The target is a GNAT family acetyltransferase from the Terrabacteria group.

Target sequence: MNNIRLLNQNDLDSYIELMKFGHHNYEWDRYYLENVSIDRLKTILSNHTDYWNIFGAFEDDELVATCTLKQMNYVGKCHKAILENNFVKNNDEIVNRELINHIIQYAKEQNIETLMIAIASNNISAKVFFSSIGFENLAFEKNASKIGNEYFDENWLIYSTTESSD

Starting minibinder, 80 residues: SKNRSPAEQRQFERLVRLIFGGARRYFEEHRVPPDIARDVLDALAENAEAIVDVLADAGDPAEALELLLEQEVGDFELRR

A model of the two together, with the target as the first chain:
């Protein structure tokens, strides 16, 4: 049974450990792990704001999936949020679906109307996963990320929390 | 559960045939173990509509399918 909740400062070690065992198999996961500021993570985990929340899914007290919800905090944009840093042990789509659906429900409760995520253009399985939840293709962004000295294209996908998707 | 025009239905059916025909060719060419191939086929069937939507937007649907199959086979191998 999966328990899904906001992470806190006591989850820092589990969060870092999950990143080592994530199965996205893309240079972003490695780059993020090698370059993330531990002090920044501690701050985020200790002092969640209304605008930056890290969610985790637990199986028998083990953190097995995580995803960050970043609500835009600019005037005129607070109805929008971005999903980032979706790490999933063994790419377990059942657990990840439960996690993303939980975050969608949380977003609805926070009056967030639009969720967006940028996915590497060659990560077809991730595009299929988010499409299966109801995300739709929004845009292509050439050279969207620079990892080391390489550039990667991304597709933006979008989900409306306020419109029927059936 | 969207209503499709006859042309859209023909495209959907064509892409479904590409998905499963492409998967069989991929499994044979890469000597994918039968249990892994079955698991991948089940996942493709379960997600067929989402896969069609992604392939319909791809610049090269056959290439996108091959990347997807590589990811799915790899994922199921790791889960063993």
């Amino acid at each position: 049974m999966n328990n899904i909740r906001l992470l806190n400062q006591n989850d820092l070690d589990s969060y870092i450990e999950l990143m080592k065992f994530g199965h996205h198999n893309y240079e972003w996961d490695r780059y993020y792990l090698e370059n993330v500021s531990i002090d920044r993570l501690k701050t985020i985990l200790s002092n969640h704001t209304d605008y930056w929340n890290i969610f985790g899914a637990f199986e028998d007290d083990e953190l097995v999936a995580t995803c960050t919800l970043k609500q835009m905090n600019y005037v005129g944009k607070c109805h929008k949020a971005i999903l980032e840093n979706n790490f999933v042990k063994n790419n377990d789509e059942i657990v990840n679906r439960e996690l993303i659906n939980h975050i969608i429900q949380y977003a609805k409760e926070q009056n967030i109307e639009t969720l967006m995520i940028a996915i590497a253009s060659n990560n077809i399985s991730a595009k299929v996963f988010f499409s299966s939840i109801g995300f739709e293709n929004l845009a292509f962004e050439k050279n969207a990320s620079k990892i080391g000295n390489e550039y990667f294209d991304e597709n933006w996908l979008i989900y409306s929390t306020t419109e029927s998707s059936d | 559960s969207k209503n499709r025009s006859p042309a859209e239905q023909r495209q959907f059916e064509r892409l479904v045939r590409l998905i499963f025909g492409g998967a069989r060719r991929y499994f044979e060419e890469h000597r994918v173990p039968p249990d892994i191939a079955r698991d991948v086929l089940d996942a493709l069937a379960e997600n067929a509509e989402a896969i069609v939507d992604v392939l319909a937007d791809a610049g090269d649907p056959a290439e996108a399918l091959e990347l997807l199959l590589e990811q799915e086979v790899g994922d199921f191998e790791l889960r063993r």

All structures and binding effects below come from computational prediction, and none has been measured.

Round 1 tries S1R/Q71V, which makes for a far worse predicted binder. In the starting design, binder Q71 on helix 3 hydrogen bonds to target Y26, N123 and S125, and to the backbone of I124 and S125. Binder S1, at the N terminus, has no lasting contact. The variant cannot be placed reliably on the target, so there are no new contacts to inspect. Valine is short and has no polar group to replace the glutamine amide, which makes Q71V the likelier cause, although the pair doesn't isolate it.

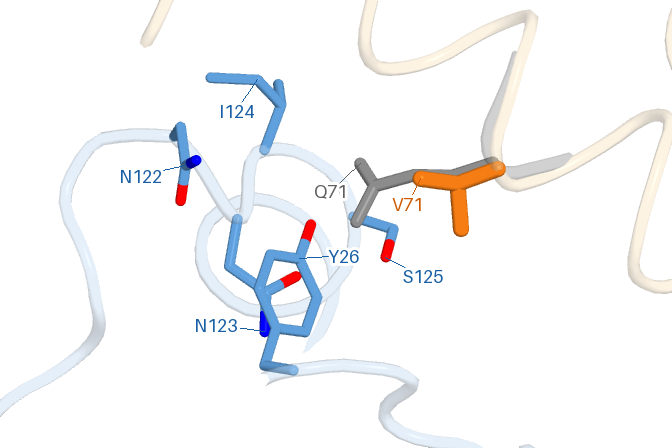
Q71V laid onto the earlier design's pose, with the old side chain in gray, the new one in orange, and target Y26, N122, N123, I124 and S125 in blue. Only one of the repeated predictions is pictured each time, with dashes for its possible hydrogen bonds; the discussion ignores those that don't recur across predictions.

In round 2, the R31D/N47R/D57E/D75N variant is predicted to hold the target more strongly than the parent sequence does. On binder helix 2, N47 only grazes the target, whereas R47 forms a salt bridge with target E93 and rests against V128 and S132. On helix 3, N75 keeps the aspartate's hydrogen bond to target N91 and adds one to S125. Binder position 31 stays out of contact, and position 57 still just brushes target N137.

The neighbors adjust too. Binder Q71 trades its bonds to the target N123 and S125 side chains for one to the N122 backbone. Binder E72 bonds to target S125 and is no longer close to the like-charged E93, while binder L78 picks up target N90. Less negative charge near E93 may help, but no single substitution can take the credit. All four carry forward.

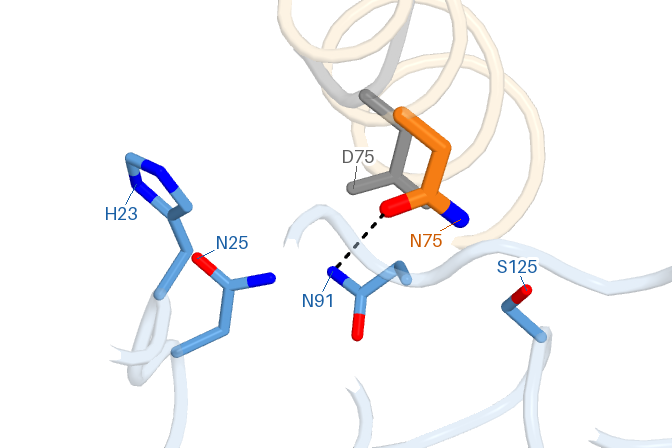
D75N on the binder, with target H23, N25, N91 and S125.

In round 3, V54E greatly weakens predicted binding. Binder V54 on helix 2 lies against target K127 and V128, and with glutamate there, no dependable bound arrangement emerges. A nearby lysine might look like an invitation for an acid, but the valine probably touches the hydrocarbon part of that side chain. Partly burying a carboxylate there would strip away its water and give up a nonpolar contact.

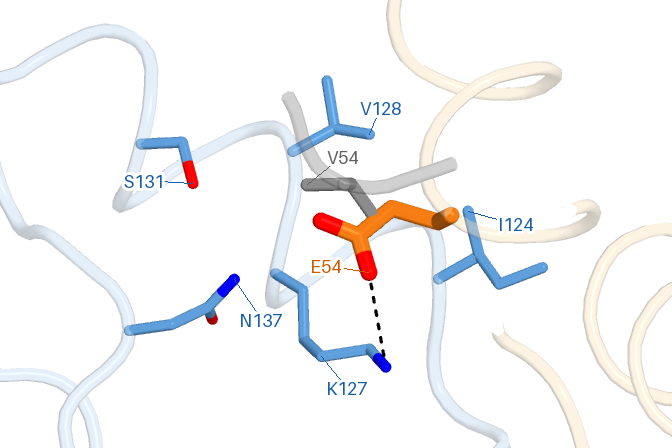
V54E on the binder, with target I124, K127, V128, S131 and N137.

If R47N/A48R is made, as in round 4, the binder is expected to bind better. Returning binder position 47 to asparagine removes the salt bridge to target E93 and leaves only glancing contact with R97, V128 and S132. Next door on helix 2, neither A48 nor R48 engages the target consistently, and binder E72 is again close to target E93. The contacts don't explain this gain, though they show that a design can lose a salt bridge and still improve. Both substitutions enter the parent sequence.

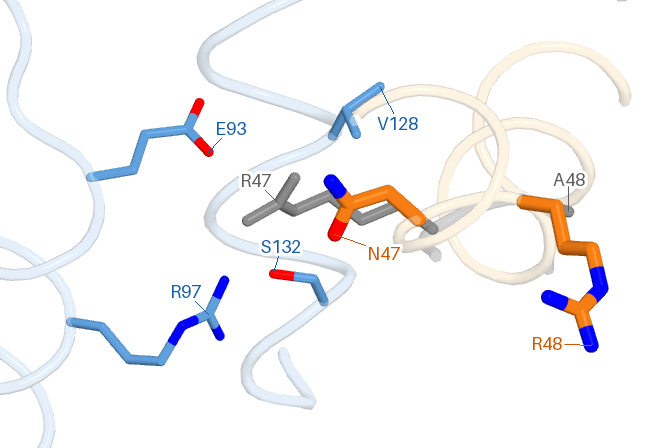
R47N/A48R on the binder, with target E93, R97, V128 and S132.

Round 5 brings S1N/L67M, giving a much poorer binder in the prediction. Binder L67 on helix 3 sits against target N122 and I124, and methionine keeps only I124. Binder S1 skims target S165 and D166 at this stage, while N1 has no stable partner. Branched leucine may fit this surface better than flexible methionine, but these are small contact changes for so large a drop, and either substitution could contribute.

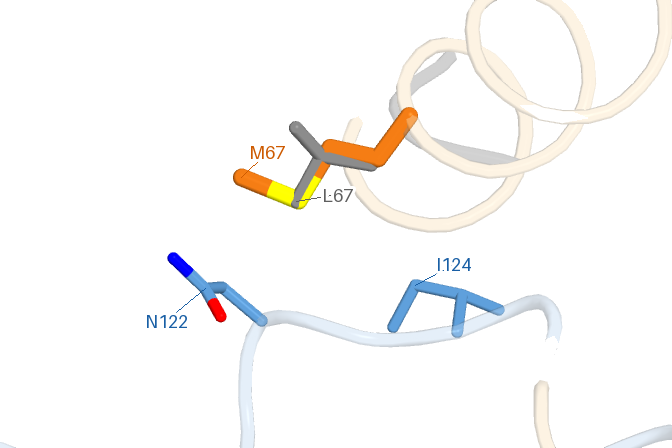
L67M on the binder, with target N122 and I124.

With A43F in round 6, the modelled association is stronger than for the parent sequence. Binder A43 on helix 2 makes no regular contact, and phenylalanine just reaches target E93 and V128. The ring may extend the nonpolar cover around V128, although such light contact is only a partial explanation. As the sole substitution, A43F does earn the credit, and it is kept.

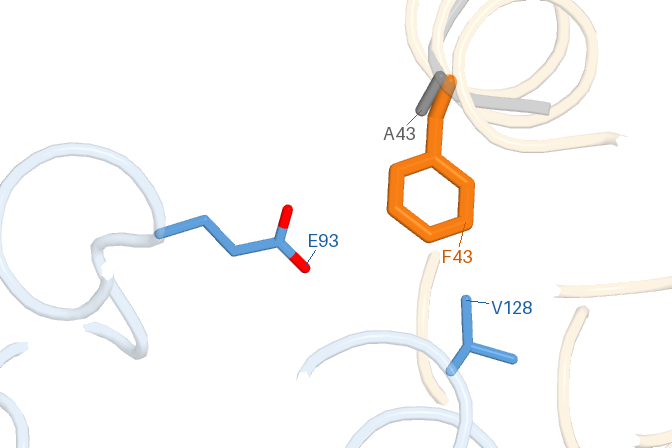
A43F on the binder, with target E93 and V128.

R14F/Q71L, in round 7, sharply weakens computed binding. In the parent sequence, binder Q71 hydrogen bonds to the backbone of target N122, I124 and S125, while R14 on helix 1 has no persistent contact. The variant has no trustworthy placement. Leucine is close to glutamine in size, but its side chain cannot hydrogen bond, which points toward Q71L without clearing R14F.

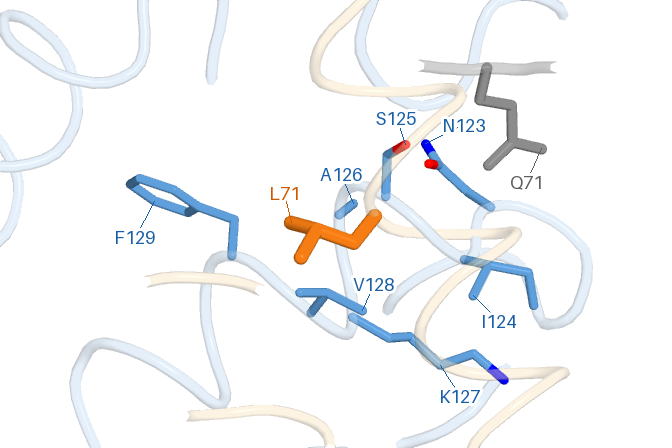
Q71L laid onto the earlier design's pose, with target residues N123 through F129.

If Q71I is made alone, as in round 8, the binder is predicted to bind far worse. Isoleucine leans on target S125, but the bonds to the N122, I124 and S125 backbone disappear. A gained contact between binder A64 and target I124 doesn't make up for the change. This round isolates position 71, and the likely lesson is that the target's exposed backbone groups need a polar partner, which a hydrocarbon cannot supply.

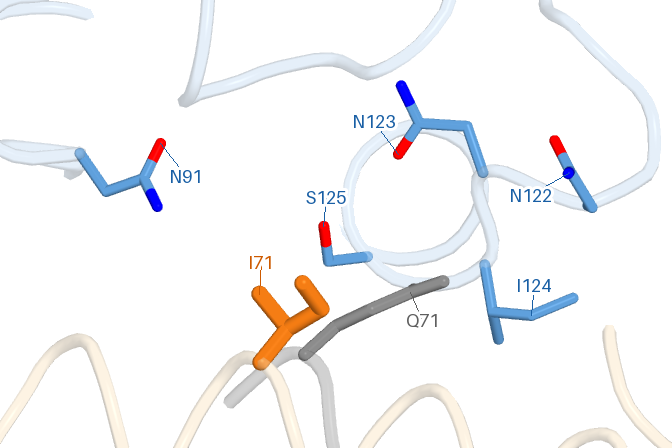
Q71I on the binder, with target N91 and N122 through S125.

Round 9 combines S1M/G21R/N47D/Q71L and yields a far worse predicted binder. The binder sits differently on the target: L71 now lies against target K127 and N137, with a backbone hydrogen bond to N137, in place of the glutamine's bonds around N122 to S125. Binder M1 loses the backbone-to-backbone bond that S1 makes with target S165 in the parent sequence. Binder D47 loses the faint contact with target V128 and S132, and position 21 on helix 1 stays uninvolved. The new leucine contacts probably reflect a binder that has slipped off its anchor, though the four effects cannot be separated.

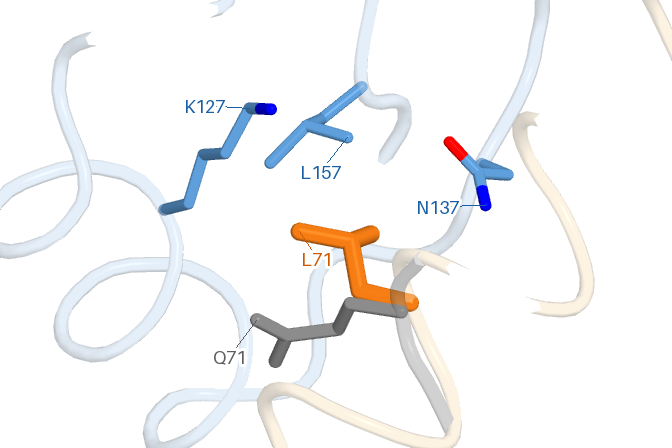
Q71L with the old binder laid onto the new pose, alongside target K127, N137 and L157.

In the Q71Y variant of round 10, the predicted grip on the target is much weaker than in the parent sequence. Tyrosine contacts target H23, N91 and S125 and hydrogen bonds to N91, and binder A64 gains target I124. However, the glutamine's bonds to the target backbone are gone, as is the bond from binder E72 to target S125. Being able to hydrogen bond is apparently not enough, since a hydroxyl at the end of a rigid ring cannot reproduce an amide's geometry.

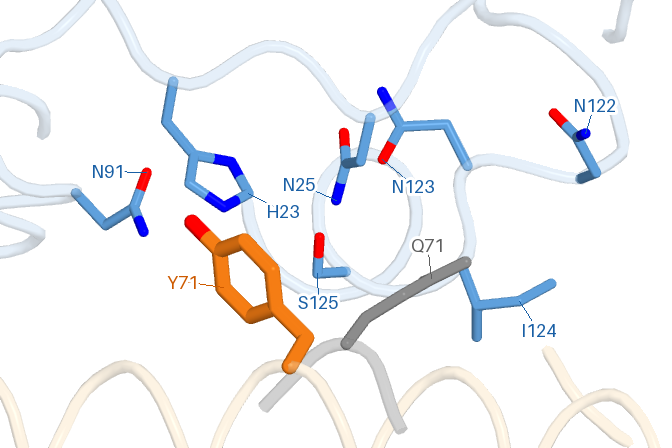
Q71Y on the binder, with target H23, N25, N91 and N122 through S125.

In round 11, S1Y/A50H/I51W/R79Q severely weakens predicted binding. On helix 2 of the parent sequence, A50 fits against target S131 and S132, and I51 against V128. Binder R79 on helix 3 bonds to the backbone of target N90 and N91, and binder S1 to that of S165. The variant gives no convincing complex. Two bulky rings could plausibly crowd the close fit between the binder and target helices, but the other substitutions may share the blame.

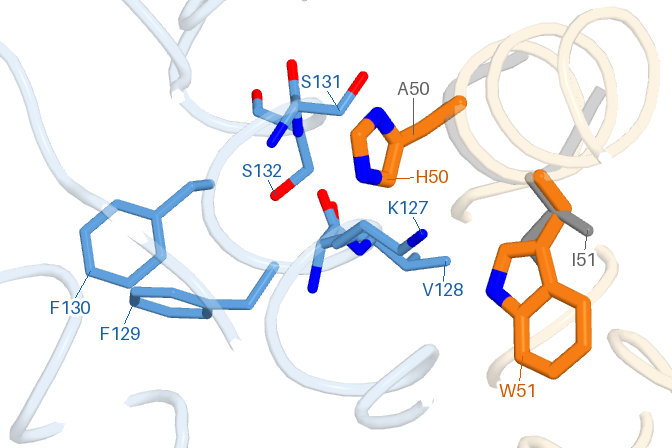
A50H/I51W laid onto the earlier design's pose, with target residues K127 through S132.

With F43M/R79I in round 12, the binder is expected to bind worse, though the drop is less severe. Binder I79 only brushes target N90, where arginine bonds to the N90 and N91 backbone, and neighboring L78 also loses its contact with N90. Binder M43 still grazes target V128 but no longer E93. A looser hold at the end of helix 3 is a reasonable reading, but replacing the helpful F43 could matter as well.

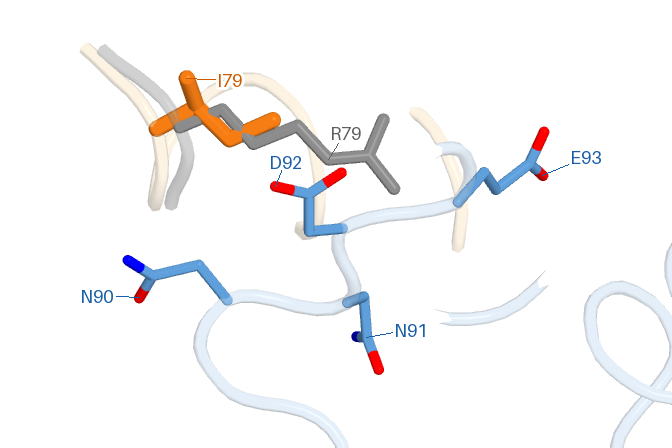
R79I on the binder, with target N90, N91, D92 and E93.

Round 13 tries S1Y/E72Y/N75V/L78Q, which makes for a much worse binder by prediction. In the parent sequence, binder E72 hydrogen bonds to target S125, binder N75 to target N91, and binder L78 nestles against target H23 and N90. Binder S1 has its backbone bond to target S165. Where the variant sits is too uncertain to assign contacts. It removes an acid near target E93, but any benefit is presumably outweighed by changing the size and polarity of so much of helix 3.

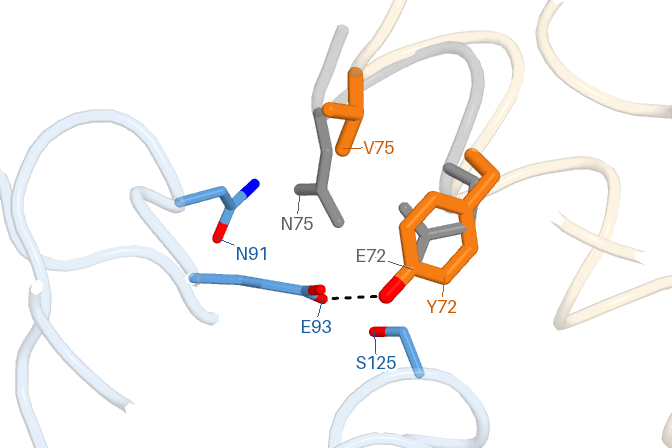
E72Y/N75V on the binder, with target N91, E93 and S125.

For S1A/Q71S in round 14, computed binding is far weaker than for the parent sequence. Binder S71 hardly reaches target S125 and makes none of the glutamine's bonds to the backbone. Binder A1 loses the link to target S165, while binder A64 gains contact with target I124. Serine is polar but probably too short to span the gap, with the caveat that S1A comes along with it.

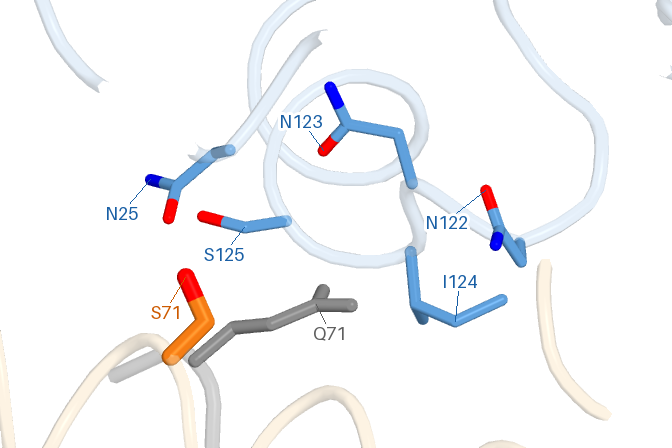
Q71S on the binder, with target N25 and N122 through S125.

V54D/Q71A, in round 15, drastically weakens modelled binding. No reliable complex is obtained. Alanine lacks the amide that binder Q71 offers the target backbone, and aspartate puts a charge where binder V54 meets target K127 and V128. Single substitutions have shown both positions to be sensitive, so either change might be enough.

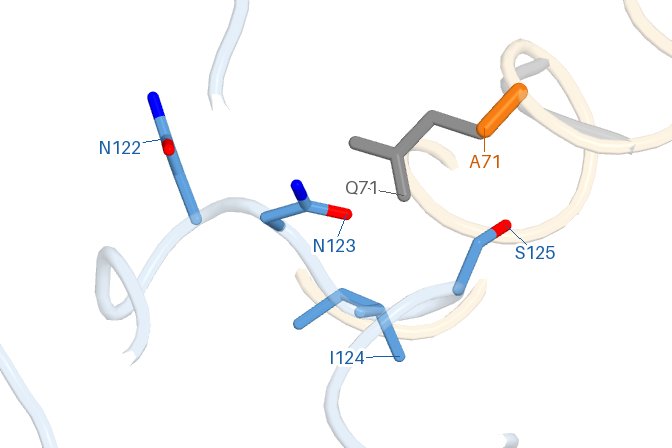
Q71A laid onto the earlier design's pose, with target N122, N123, I124 and S125.

If P34D/V54Q/Q71L/N75D is made, as in round 16, the binder is predicted to bind far worse. Its position on the target is again unresolved. Binder P34 on helix 2 has no steady contact to lose, but V54Q makes a nonpolar contact residue polar, and Q71L does the reverse to a hydrogen-bonding one. N75D restores an acid beside target N91. The starting design accommodates D75, so positions 54 and 71 are the stronger suspects.

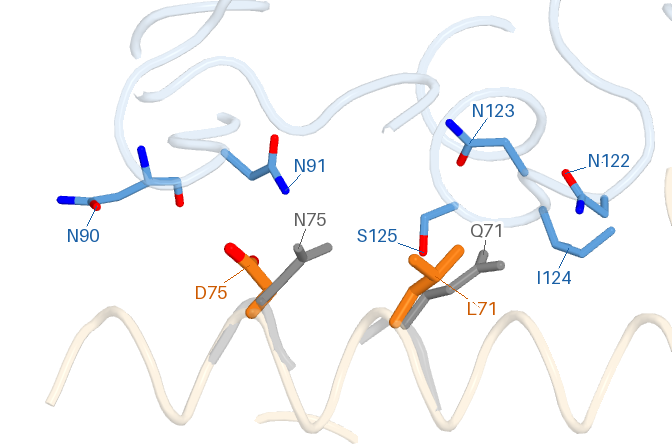
Q71L/N75D laid onto the earlier design's pose, with target N90, N91 and N122 through S125.

The best design overall is the parent sequence established in round 6. It carries R31D/A43F/A48R/D57E/D75N relative to the start, with position 47 back at asparagine. It is predicted to bind far better than the starting design, and its interface is modelled with confidence.

Final sequence: SKNRSPAEQRQFERLVRLIFGGARRYFEEHDVPPDIARDVLDFLAENREAIVDVLAEAGDPAEALELLLEQEVGNFELRR

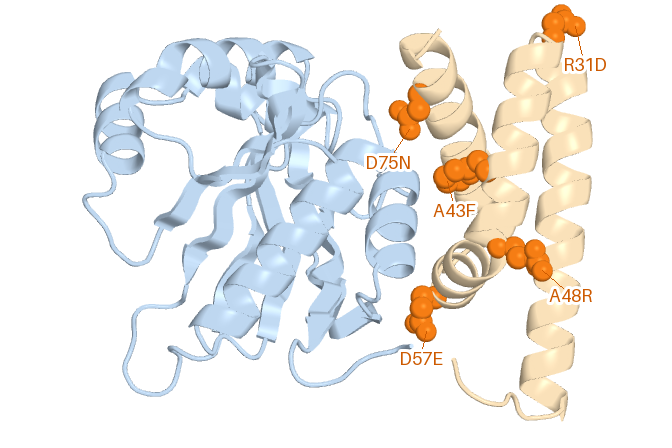
The whole final complex, with the target in pale blue, the binder in pale orange, and side chains that differ from the start as orange spheres.

For this target, the predictions most clearly favor glutamine at binder position 71, where its amide reaches the backbone of target N122, I124 and S125. Isoleucine and tyrosine each do far worse alone, as does every combination containing valine, leucine, serine or alanine there. Further along helix 3, the favored design has polar side chains for polar partners: binder E72 to target S125, N75 to target N91, and R79 to the target N90 and N91 backbone. Binder L78 rests against target H23 and N90, and the S1 backbone pairs with target S165. The evidence for these supporting positions comes only from combined substitutions.

The predictions also favor small or aliphatic side chains against the target helix running from I124 to S132. Binder A50 meets target S131 and S132, I51 and V54 cover target V128, and L67 and L68 cover target I124, with a helpful phenylalanine at position 43 on the rim. They argue against an acid at 54 and, less directly, against bulky rings at 50 and 51, methionine at 67, or nonpolar replacements at 75 and 79. Above all, they disfavor trading Q71's hydrogen bonds to the target backbone for packing.